Engineer: The target is a transposase from Streptosporangiaceae: MVTWHGPDGIQIDAITLDQRAVLKITQQINGRTYTLGYCRHPREVAVYVDLADLVEVIPFPQGHRLASRPS

The starting design is a 74-residue minibinder: SLNEYYTRRLIDLIEALIDAIDDGDEDAAEELMDEIERLIDEYEARGPPDNEIDVLKKIYGIYYEQAYLMRNAR

Predicted complex (target, then binder):
């Protein structure tokens, strides 16, 4: 799953709905999360947030797995 | 600017790719994926780093995976 953060508490999550990839736009304000919309196209996302301002959230754990421990 | 040309083209092509996937048009989807990848390669060879391009590449990757699953769905 791919997630981006934008300004003002904006978050975008790539999710699967009915076997189709969809971009879910949420905004966190004062600890509450509001769903702003669901988009398929990047042009639609651009209505909510400037794409240039998005920062991808790196999955945890970063860059390493326990199974790859030094031998 | 160079990044404005490439962002506009990528947005248009990704939109068309999504529509081809929704229509089940595998041939159109393949052609669009080829064009998108060619456009990304051209930008990376010529242009400065650009976060909007990087975001669009990641969005393309999501729909690339969906198109791949479409071809292998049984």
């Amino acid at each position: 799953m791919v997630t981006w953060h934008g300004p003002d508490g904006i978050q975008i999550d790539a999710i699967t709905l009915d076997q189709r990839a969809v971009l879910k736009i949420t905004q966190q304000i004062n600890g509450r999360t509001y769903t702003l919309g669901y988009c398929r196209h990047p042009r639609e996302v651009a209505v909510y947030v400037d794409l240039a301002d998005l920062v991808e959230v790196i999955p945890f754990p970063q860059g390493h797995r326990l199974a790859s421990r030094p031998s | 600017s160079l990044n404005e040309y490439y962002t506009r083209r990528l947005i248009d092509l990704i939109e068309a790719l999504i529509d081809a996937i929704d229509d089940g048009d595998e041939d159109a989807a393949e052609e669009l994926m080829d064009e998108i990848e060619r456009l990304i390669d051209e930008y990376e060879a010529r242009g400065p780093p650009d976060n909007e391009i990087d975001v669009l590449k990641k969005i393309y990757g999501i729909y690339y995976e969906q198109a791949y699953l479409m071809r292998n769905a049984r």

Where do they meet?

Analyst: Binder helix 1 faces target Arg20 and the stretch from Arg40 to Arg43. Helix 3 covers a hydrophobic patch including target Val2, Trp4 and Leu54, with Glu56 at its edge, and extends to Ala21. The structures and binding effects here, however plausible, are computed predictions, not measurements.

Engineer: In the first trial, is binding lower or higher after p.Ile14Ala + p.Lys58Val?

Analyst: Far lower, by prediction, so the starting design remains the reference, our best so far. Binder Ile14 rests on target Pro42, while Lys58 lies against target Val2 and Trp4 and forms a salt bridge with Glu56. Both replacements are shorter, and valine has no charge. The variant cannot be placed reliably, and neither substitution can be blamed alone.

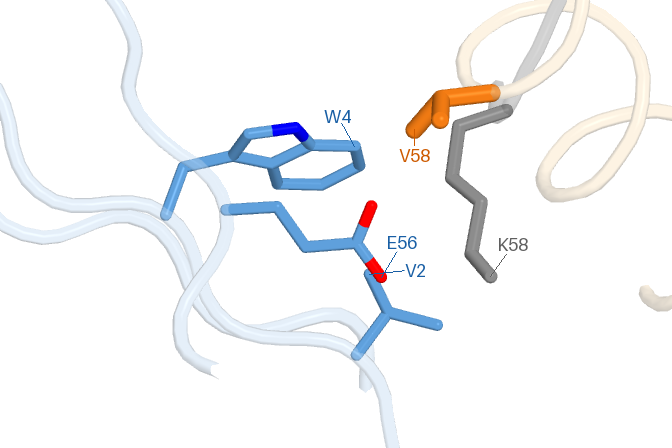
Binder p.Lys58Val overlaid on the reference pose, with the old side chain gray, the new orange, and target Val2, Trp4 and Glu56 blue. Here and below, any dashes link polar atoms that lie close in one sampled model; the discussion ignores those that don't recur across predictions.

Engineer: Should I worry that p.Asp22Tyr + p.Leu56Asp might wreck binding?

Analyst: Yes, binding is predicted to worsen greatly. In the reference, binder Asp22 pairs with target Arg20 and Arg40, and Leu56 touches target Pro42 and Leu51. Removing one carboxylate from the arginines and putting another among hydrophobic groups could both be costly, but there is no trustworthy pose to check.

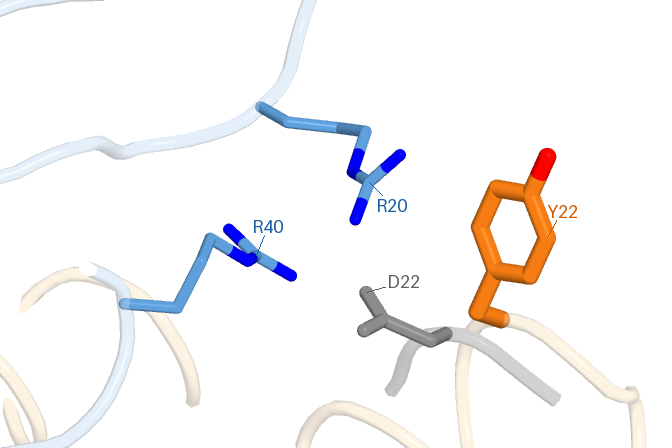
Binder p.Asp22Tyr overlaid on the reference pose, beside target Arg20 and Arg40.

Engineer: Should p.Asp22Val go into affinity maturation?

Analyst: No, it is predicted to undermine binding. Valine touches target Arg20 but forms neither of aspartate's salt bridges, which suggests the charge matters here. Binder Ile62 and Tyr63 also lose their packing against target Trp4 and Arg40, respectively.

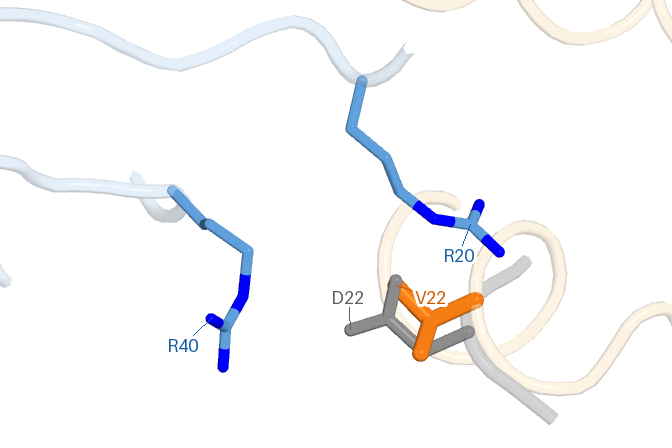
Binder p.Asp22Val with target Arg20 and Arg40.

Engineer: Does p.Lys58Arg make this a weaker binder?

Analyst: Not weaker, just about equivalent in the predictions. Arginine is also long and positive, and it keeps the contacts with target Val2 and Trp4 and the salt bridge to Glu56. The reference retains lysine.

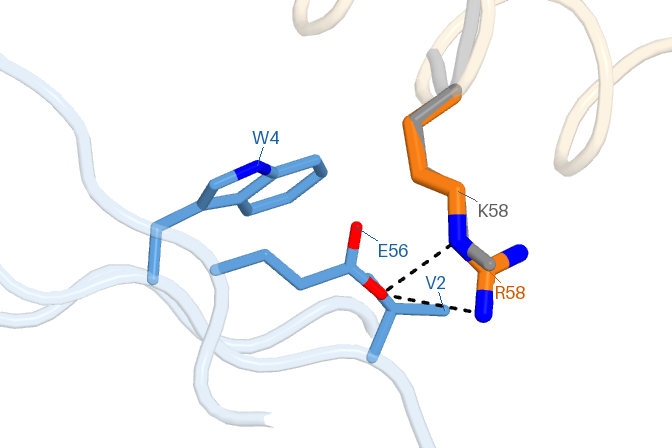
Binder p.Lys58Arg with target Val2, Trp4 and Glu56.

Engineer: Does binding rise after p.Gln66Glu?

Analyst: Yes, predicted binding rises, and this becomes the reference. Glutamine hydrogen-bonds to the backbone of target Gln19 and Ala21. Glutamate keeps the Ala21 bond and the packing against Arg20, and adds a salt bridge to Arg40. That pairing probably outweighs the losses, which include the Gln19 bond and the contacts of binder Leu56 and Ile59 with target Pro42.

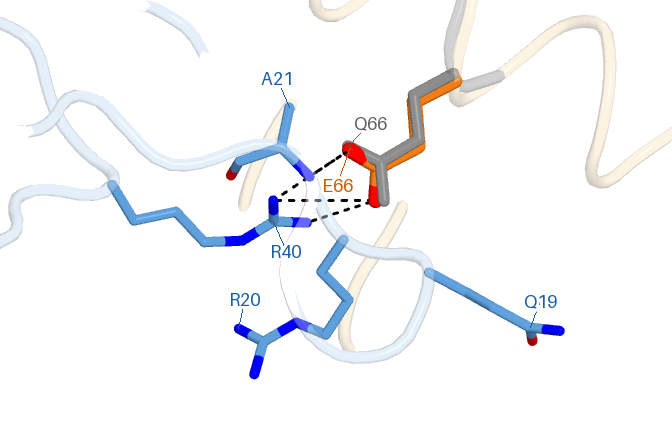
Binder p.Gln66Glu with target Gln19, Arg20, Ala21 and Arg40.

Engineer: Would p.Val55Leu + p.Lys58Val help or hurt the interaction?

Analyst: It is expected to hurt badly. Binder Leu55 keeps valine's contacts with target Trp4 and Leu54 and adds Leu51. Binder Val58 still touches target Val2 and Trp4 but loses Glu56, and binder Ile62 comes away from Val2, Trp4 and Ala14. The missing salt bridge is a plausible cause, though this trial doesn't separate the substitutions.

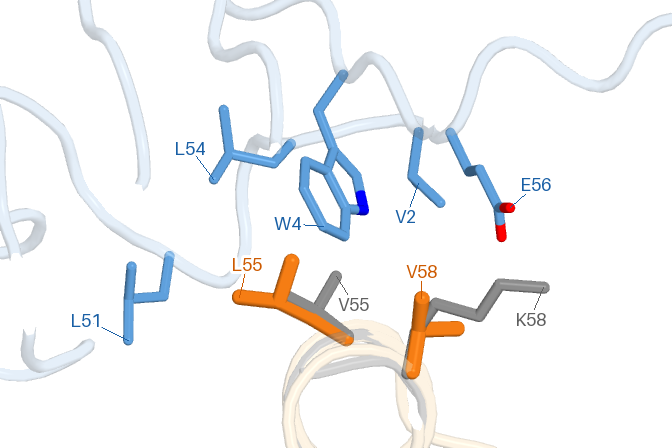
Binder p.Val55Leu + p.Lys58Val near target Val2, Trp4, Leu51, Leu54 and Glu56, with the old binder overlaid on the new pose.

Engineer: Is binding lower or higher after p.Lys58Tyr?

Analyst: Much lower, as modelled. The ring keeps lysine's packing partners and also reaches target Leu66, but it cannot form the salt bridge with Glu56. Binder Ile62 loses target Val2 as well. Since arginine is tolerated, I infer that this position needs positive charge along with packing.

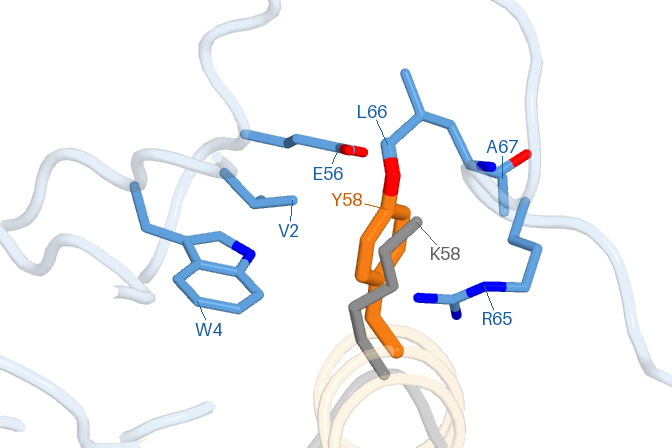
Binder p.Lys58Tyr with target Val2, Trp4, Glu56 and Leu66.

Engineer: Is p.Glu15Tyr + p.Asn51Ile cause for worry?

Analyst: Yes, binding is predicted to worsen. Binder Glu15 holds target Arg43 through a salt bridge and a backbone hydrogen bond. Tyrosine loses both, plus contact with Pro42, and simply rests against His41 and Arg43. Binder Asn51 hydrogen-bonds to the backbone of target Ala52 and Leu54, whereas isoleucine only touches Ala52. From this trial alone, either substitution could be responsible.

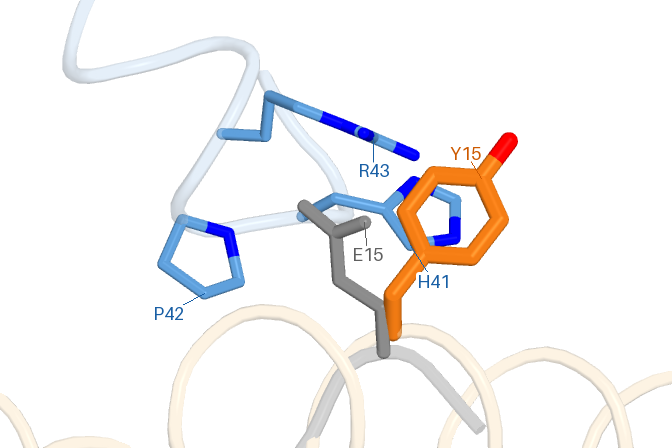
Binder p.Glu15Tyr with target His41, Pro42 and Arg43.

Engineer: Does p.Asp12Ser belong in affinity maturation?

Analyst: It's optional, as predicted binding is about the same. Serine only grazes target Arg43, where aspartate makes a salt bridge. That bridge may be dispensable because binder Glu15 pairs with the same arginine. The reference keeps Asp12.

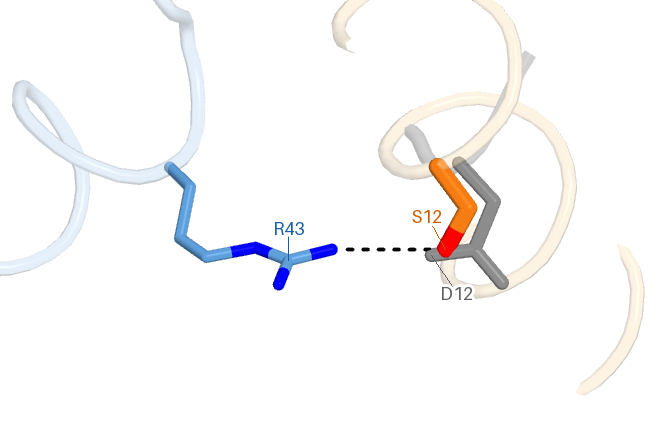
Binder p.Asp12Ser with target Arg43.

Engineer: I wonder whether p.Asp19Asn + p.Glu66Asp makes a weaker binder.

Analyst: Yes, a weaker one is predicted. Binder Asn19 preserves aspartate's hydrogen bond to target His41. Binder Asp66 still bonds to the backbone of target Ala21 but loses the Arg40 salt bridge and the Arg20 contact. Being one methylene shorter than glutamate, it probably lacks the reach, although its effect isn't isolated.

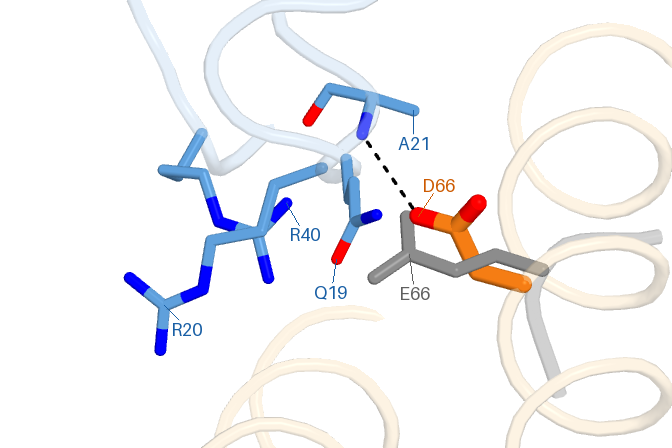
Binder p.Glu66Asp with target Gln19, Arg20, Ala21 and Arg40.

Engineer: Tell me whether binding rises after p.Ile18Leu.

Analyst: No, computed binding falls. Both isomers sit against target Arg40 and His41, but other contacts change. Binder Asp19 and Tyr63 lose their hydrogen bonds to target His41 and Ala21, respectively, and Glu66 leaves target Arg20. The different branching may unsettle these neighbours, despite some added packing by binder Leu56 and Ile59.

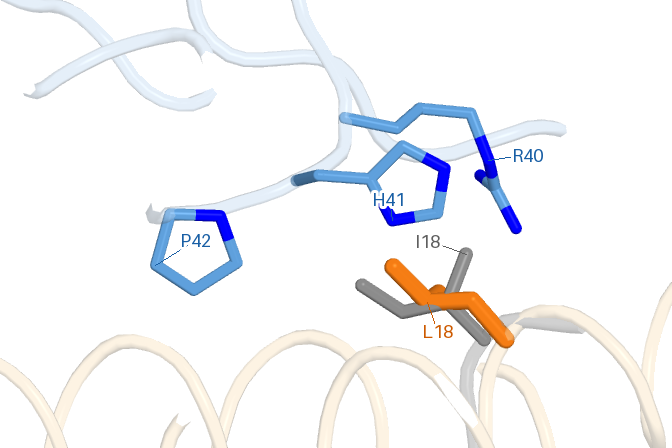
Binder p.Ile18Leu with target Arg40, His41 and Pro42.

Engineer: Would p.Glu52Gln help or hurt?

Analyst: Neither, really, according to the predictions, so Glu52 stays. Glutamine removes a negative charge near target Asp50 and keeps the contacts with Leu51 and Ala52. Any repulsion there seems to cost little.

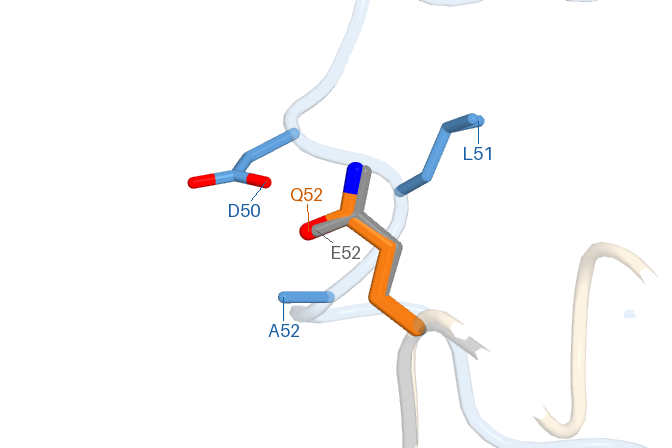
Binder p.Glu52Gln with target Asp50, Leu51 and Ala52.

Engineer: Does p.Glu66Leu leave binding lower or higher?

Analyst: Far lower, by prediction. Leucine lies against target Ala21, Val22, Leu23 and Arg40, but can make neither glutamate's hydrogen bond nor its salt bridge. The binder shifts, its Ile18 leaving target Arg40 and its Asn51 losing its bonds to the target backbone. New packing apparently cannot replace the polar anchor.

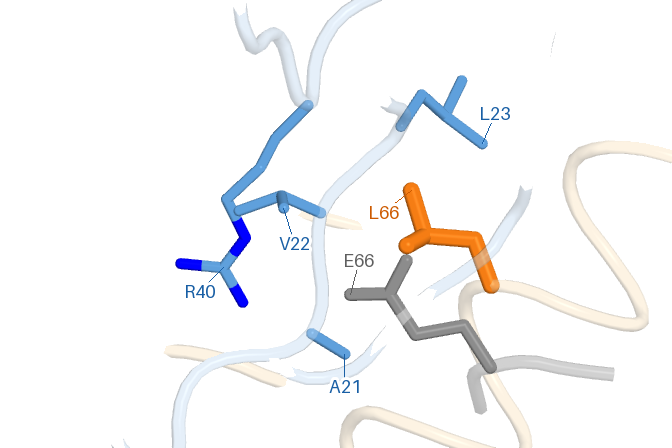
Binder p.Glu66Leu near target Ala21, Val22, Leu23 and Arg40, with the old binder overlaid on the new pose.

Engineer: Should I be concerned about p.Glu66Tyr?

Analyst: Yes, binding is expected to weaken. Tyrosine spreads over target Thr16, Gln19, Arg20 and Ala21, without the Ala21 hydrogen bond or the Arg40 salt bridge. Binder Tyr63 also stops packing against that arginine. Again, bulk seems a poor exchange for these polar contacts.

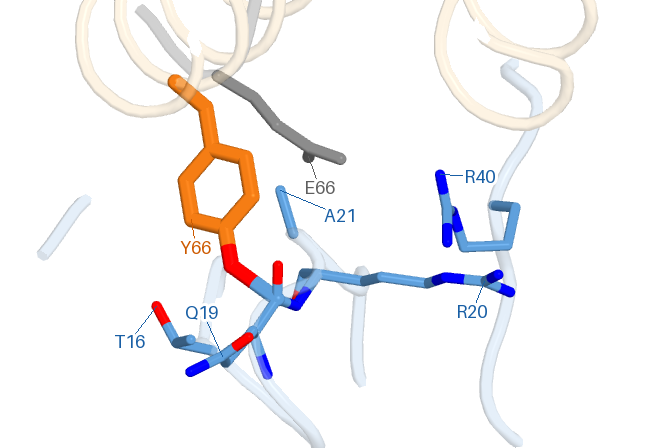
Binder p.Glu66Tyr with target Thr16, Gln19, Arg20, Ala21 and Arg40.

Engineer: Should p.Asn51Ile alone go into affinity maturation?

Analyst: Optional; modelled binding is essentially unaffected, and Asn51 stays. Trading the backbone bonds to target Ala52 and Leu54 for packing against Ala52 appears harmless. That points to p.Glu15Tyr as the likely liability in the earlier pair.

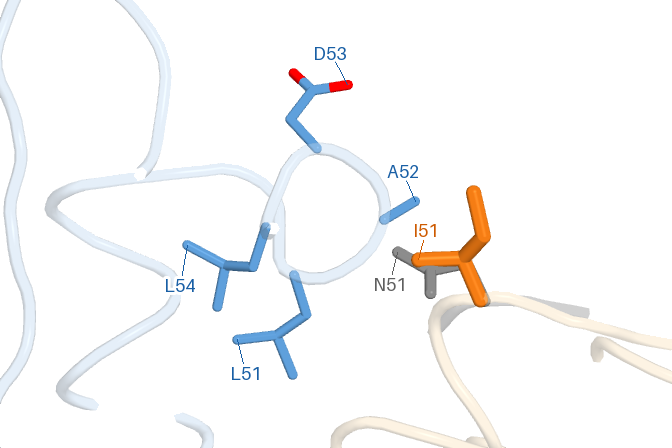
Binder p.Asn51Ile with target Leu51, Ala52, Asp53 and Leu54.

Engineer: With Glu66 now in the reference, does p.Lys58Arg weaken the binder?

Analyst: No, it is again predicted to be equivalent. Like lysine, arginine lies along target Val2 and Trp4 and pairs with Glu56, so either seems to serve. The reference is unchanged.

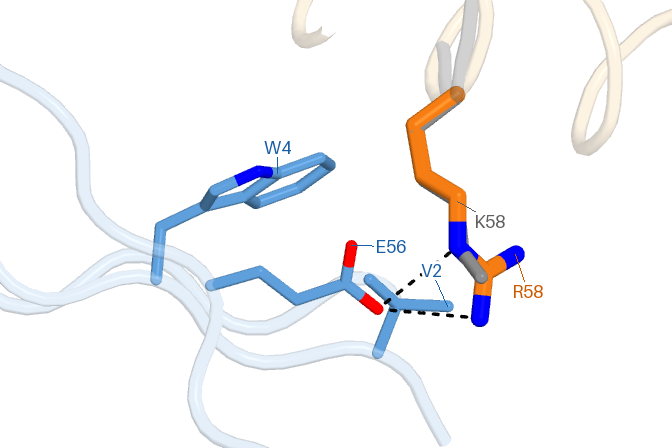
Binder p.Lys58Arg beside target Val2, Trp4 and Glu56.

Engineer: Does binding rise after p.Ile11Thr + p.Tyr63Phe?

Analyst: Yes, it rises in the predictions, and both substitutions enter the reference. Binder Ile11 only brushes target Pro42 and Arg43, whereas threonine settles against Arg43. Binder Phe63 keeps the ring's packing against target Ala21 and Arg40 but, lacking the hydroxyl, gives up the bonds to their backbone. Binder Leu56 regains target Pro42. Those hydrogen bonds may barely repay the cost of stripping water from the hydroxyl, but neither substitution can be credited separately.

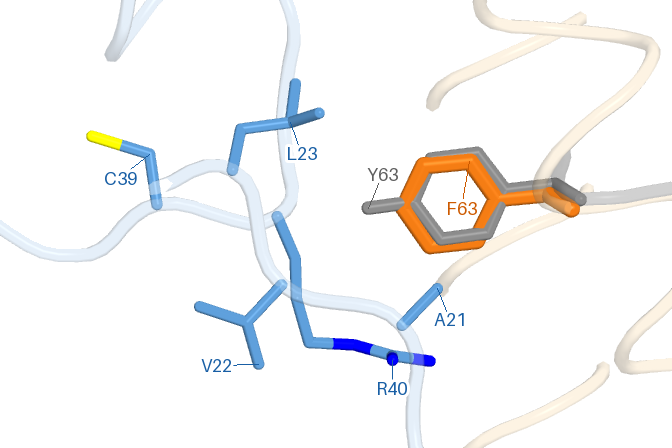
Binder p.Tyr63Phe with target Ala21, Val22, Leu23, Cys39 and Arg40.

Engineer: Would p.Glu37Asp + p.Ile59Phe help or hurt?

Analyst: Neither, as computed, so the pair is not carried forward. Binder position 37, on helix 2, has no consistent target contact with either side chain. Binder Ile59 touches target Trp4, and phenylalanine adds Leu23, Pro42, Val45 and Leu51, while binder Val55 loses Trp4. The contacts don't explain why the broader packing brings no gain.

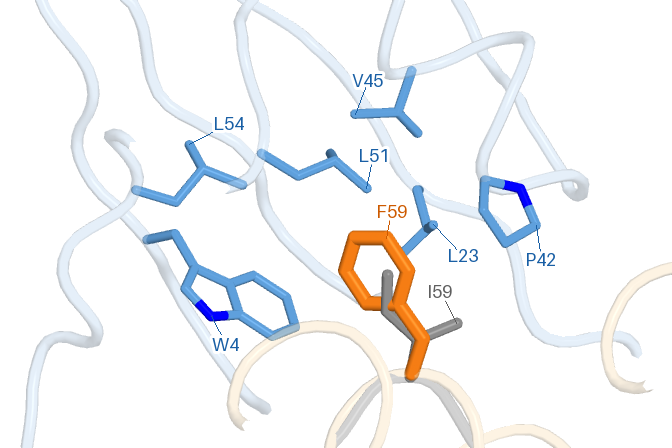
Binder p.Ile59Phe with target Trp4, Leu23, Pro42, Val45, Leu51 and Leu54.

Engineer: Which design comes out best overall?

Analyst: The one carrying p.Ile11Thr + p.Tyr63Phe + p.Gln66Glu, predicted to bind far better than the start: SLNEYYTRRLTDLIEALIDAIDDGDEDAAEELMDEIERLIDEYEARGPPDNEIDVLKKIYGIFYEEAYLMRNAR

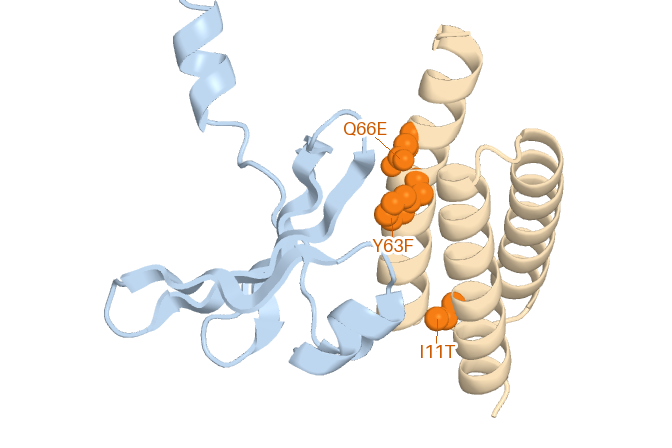
The final complex, with the target pale blue, the binder pale orange and the substituted side chains as orange spheres.

Engineer: What does this target want from a binder?

Analyst: The predictions favor complementary charges around a hydrophobic middle. On the binder, that means glutamate at 66 to reach target Arg40, aspartate at 22 for Arg20 and Arg40, probably glutamate at 15 for Arg43, and lysine or arginine at 58 to cross Trp4 and meet Glu56.

For packing, they prefer isoleucine to leucine at binder position 18, and favor Phe63 together with Thr11. Binder Ile14, Val55, Leu56, Ile59 and Ile62 supply further hydrophobic contact, while positions 12, 51 and 52 tolerate the substitutions tried.

They argue against trading the charges at 22, 58 or 66 for hydrophobic or aromatic side chains, even ones that touch more of the target. Less certainly, since the evidence comes from paired substitutions, they also discourage shortening Glu66 or placing an acid at binder position 56.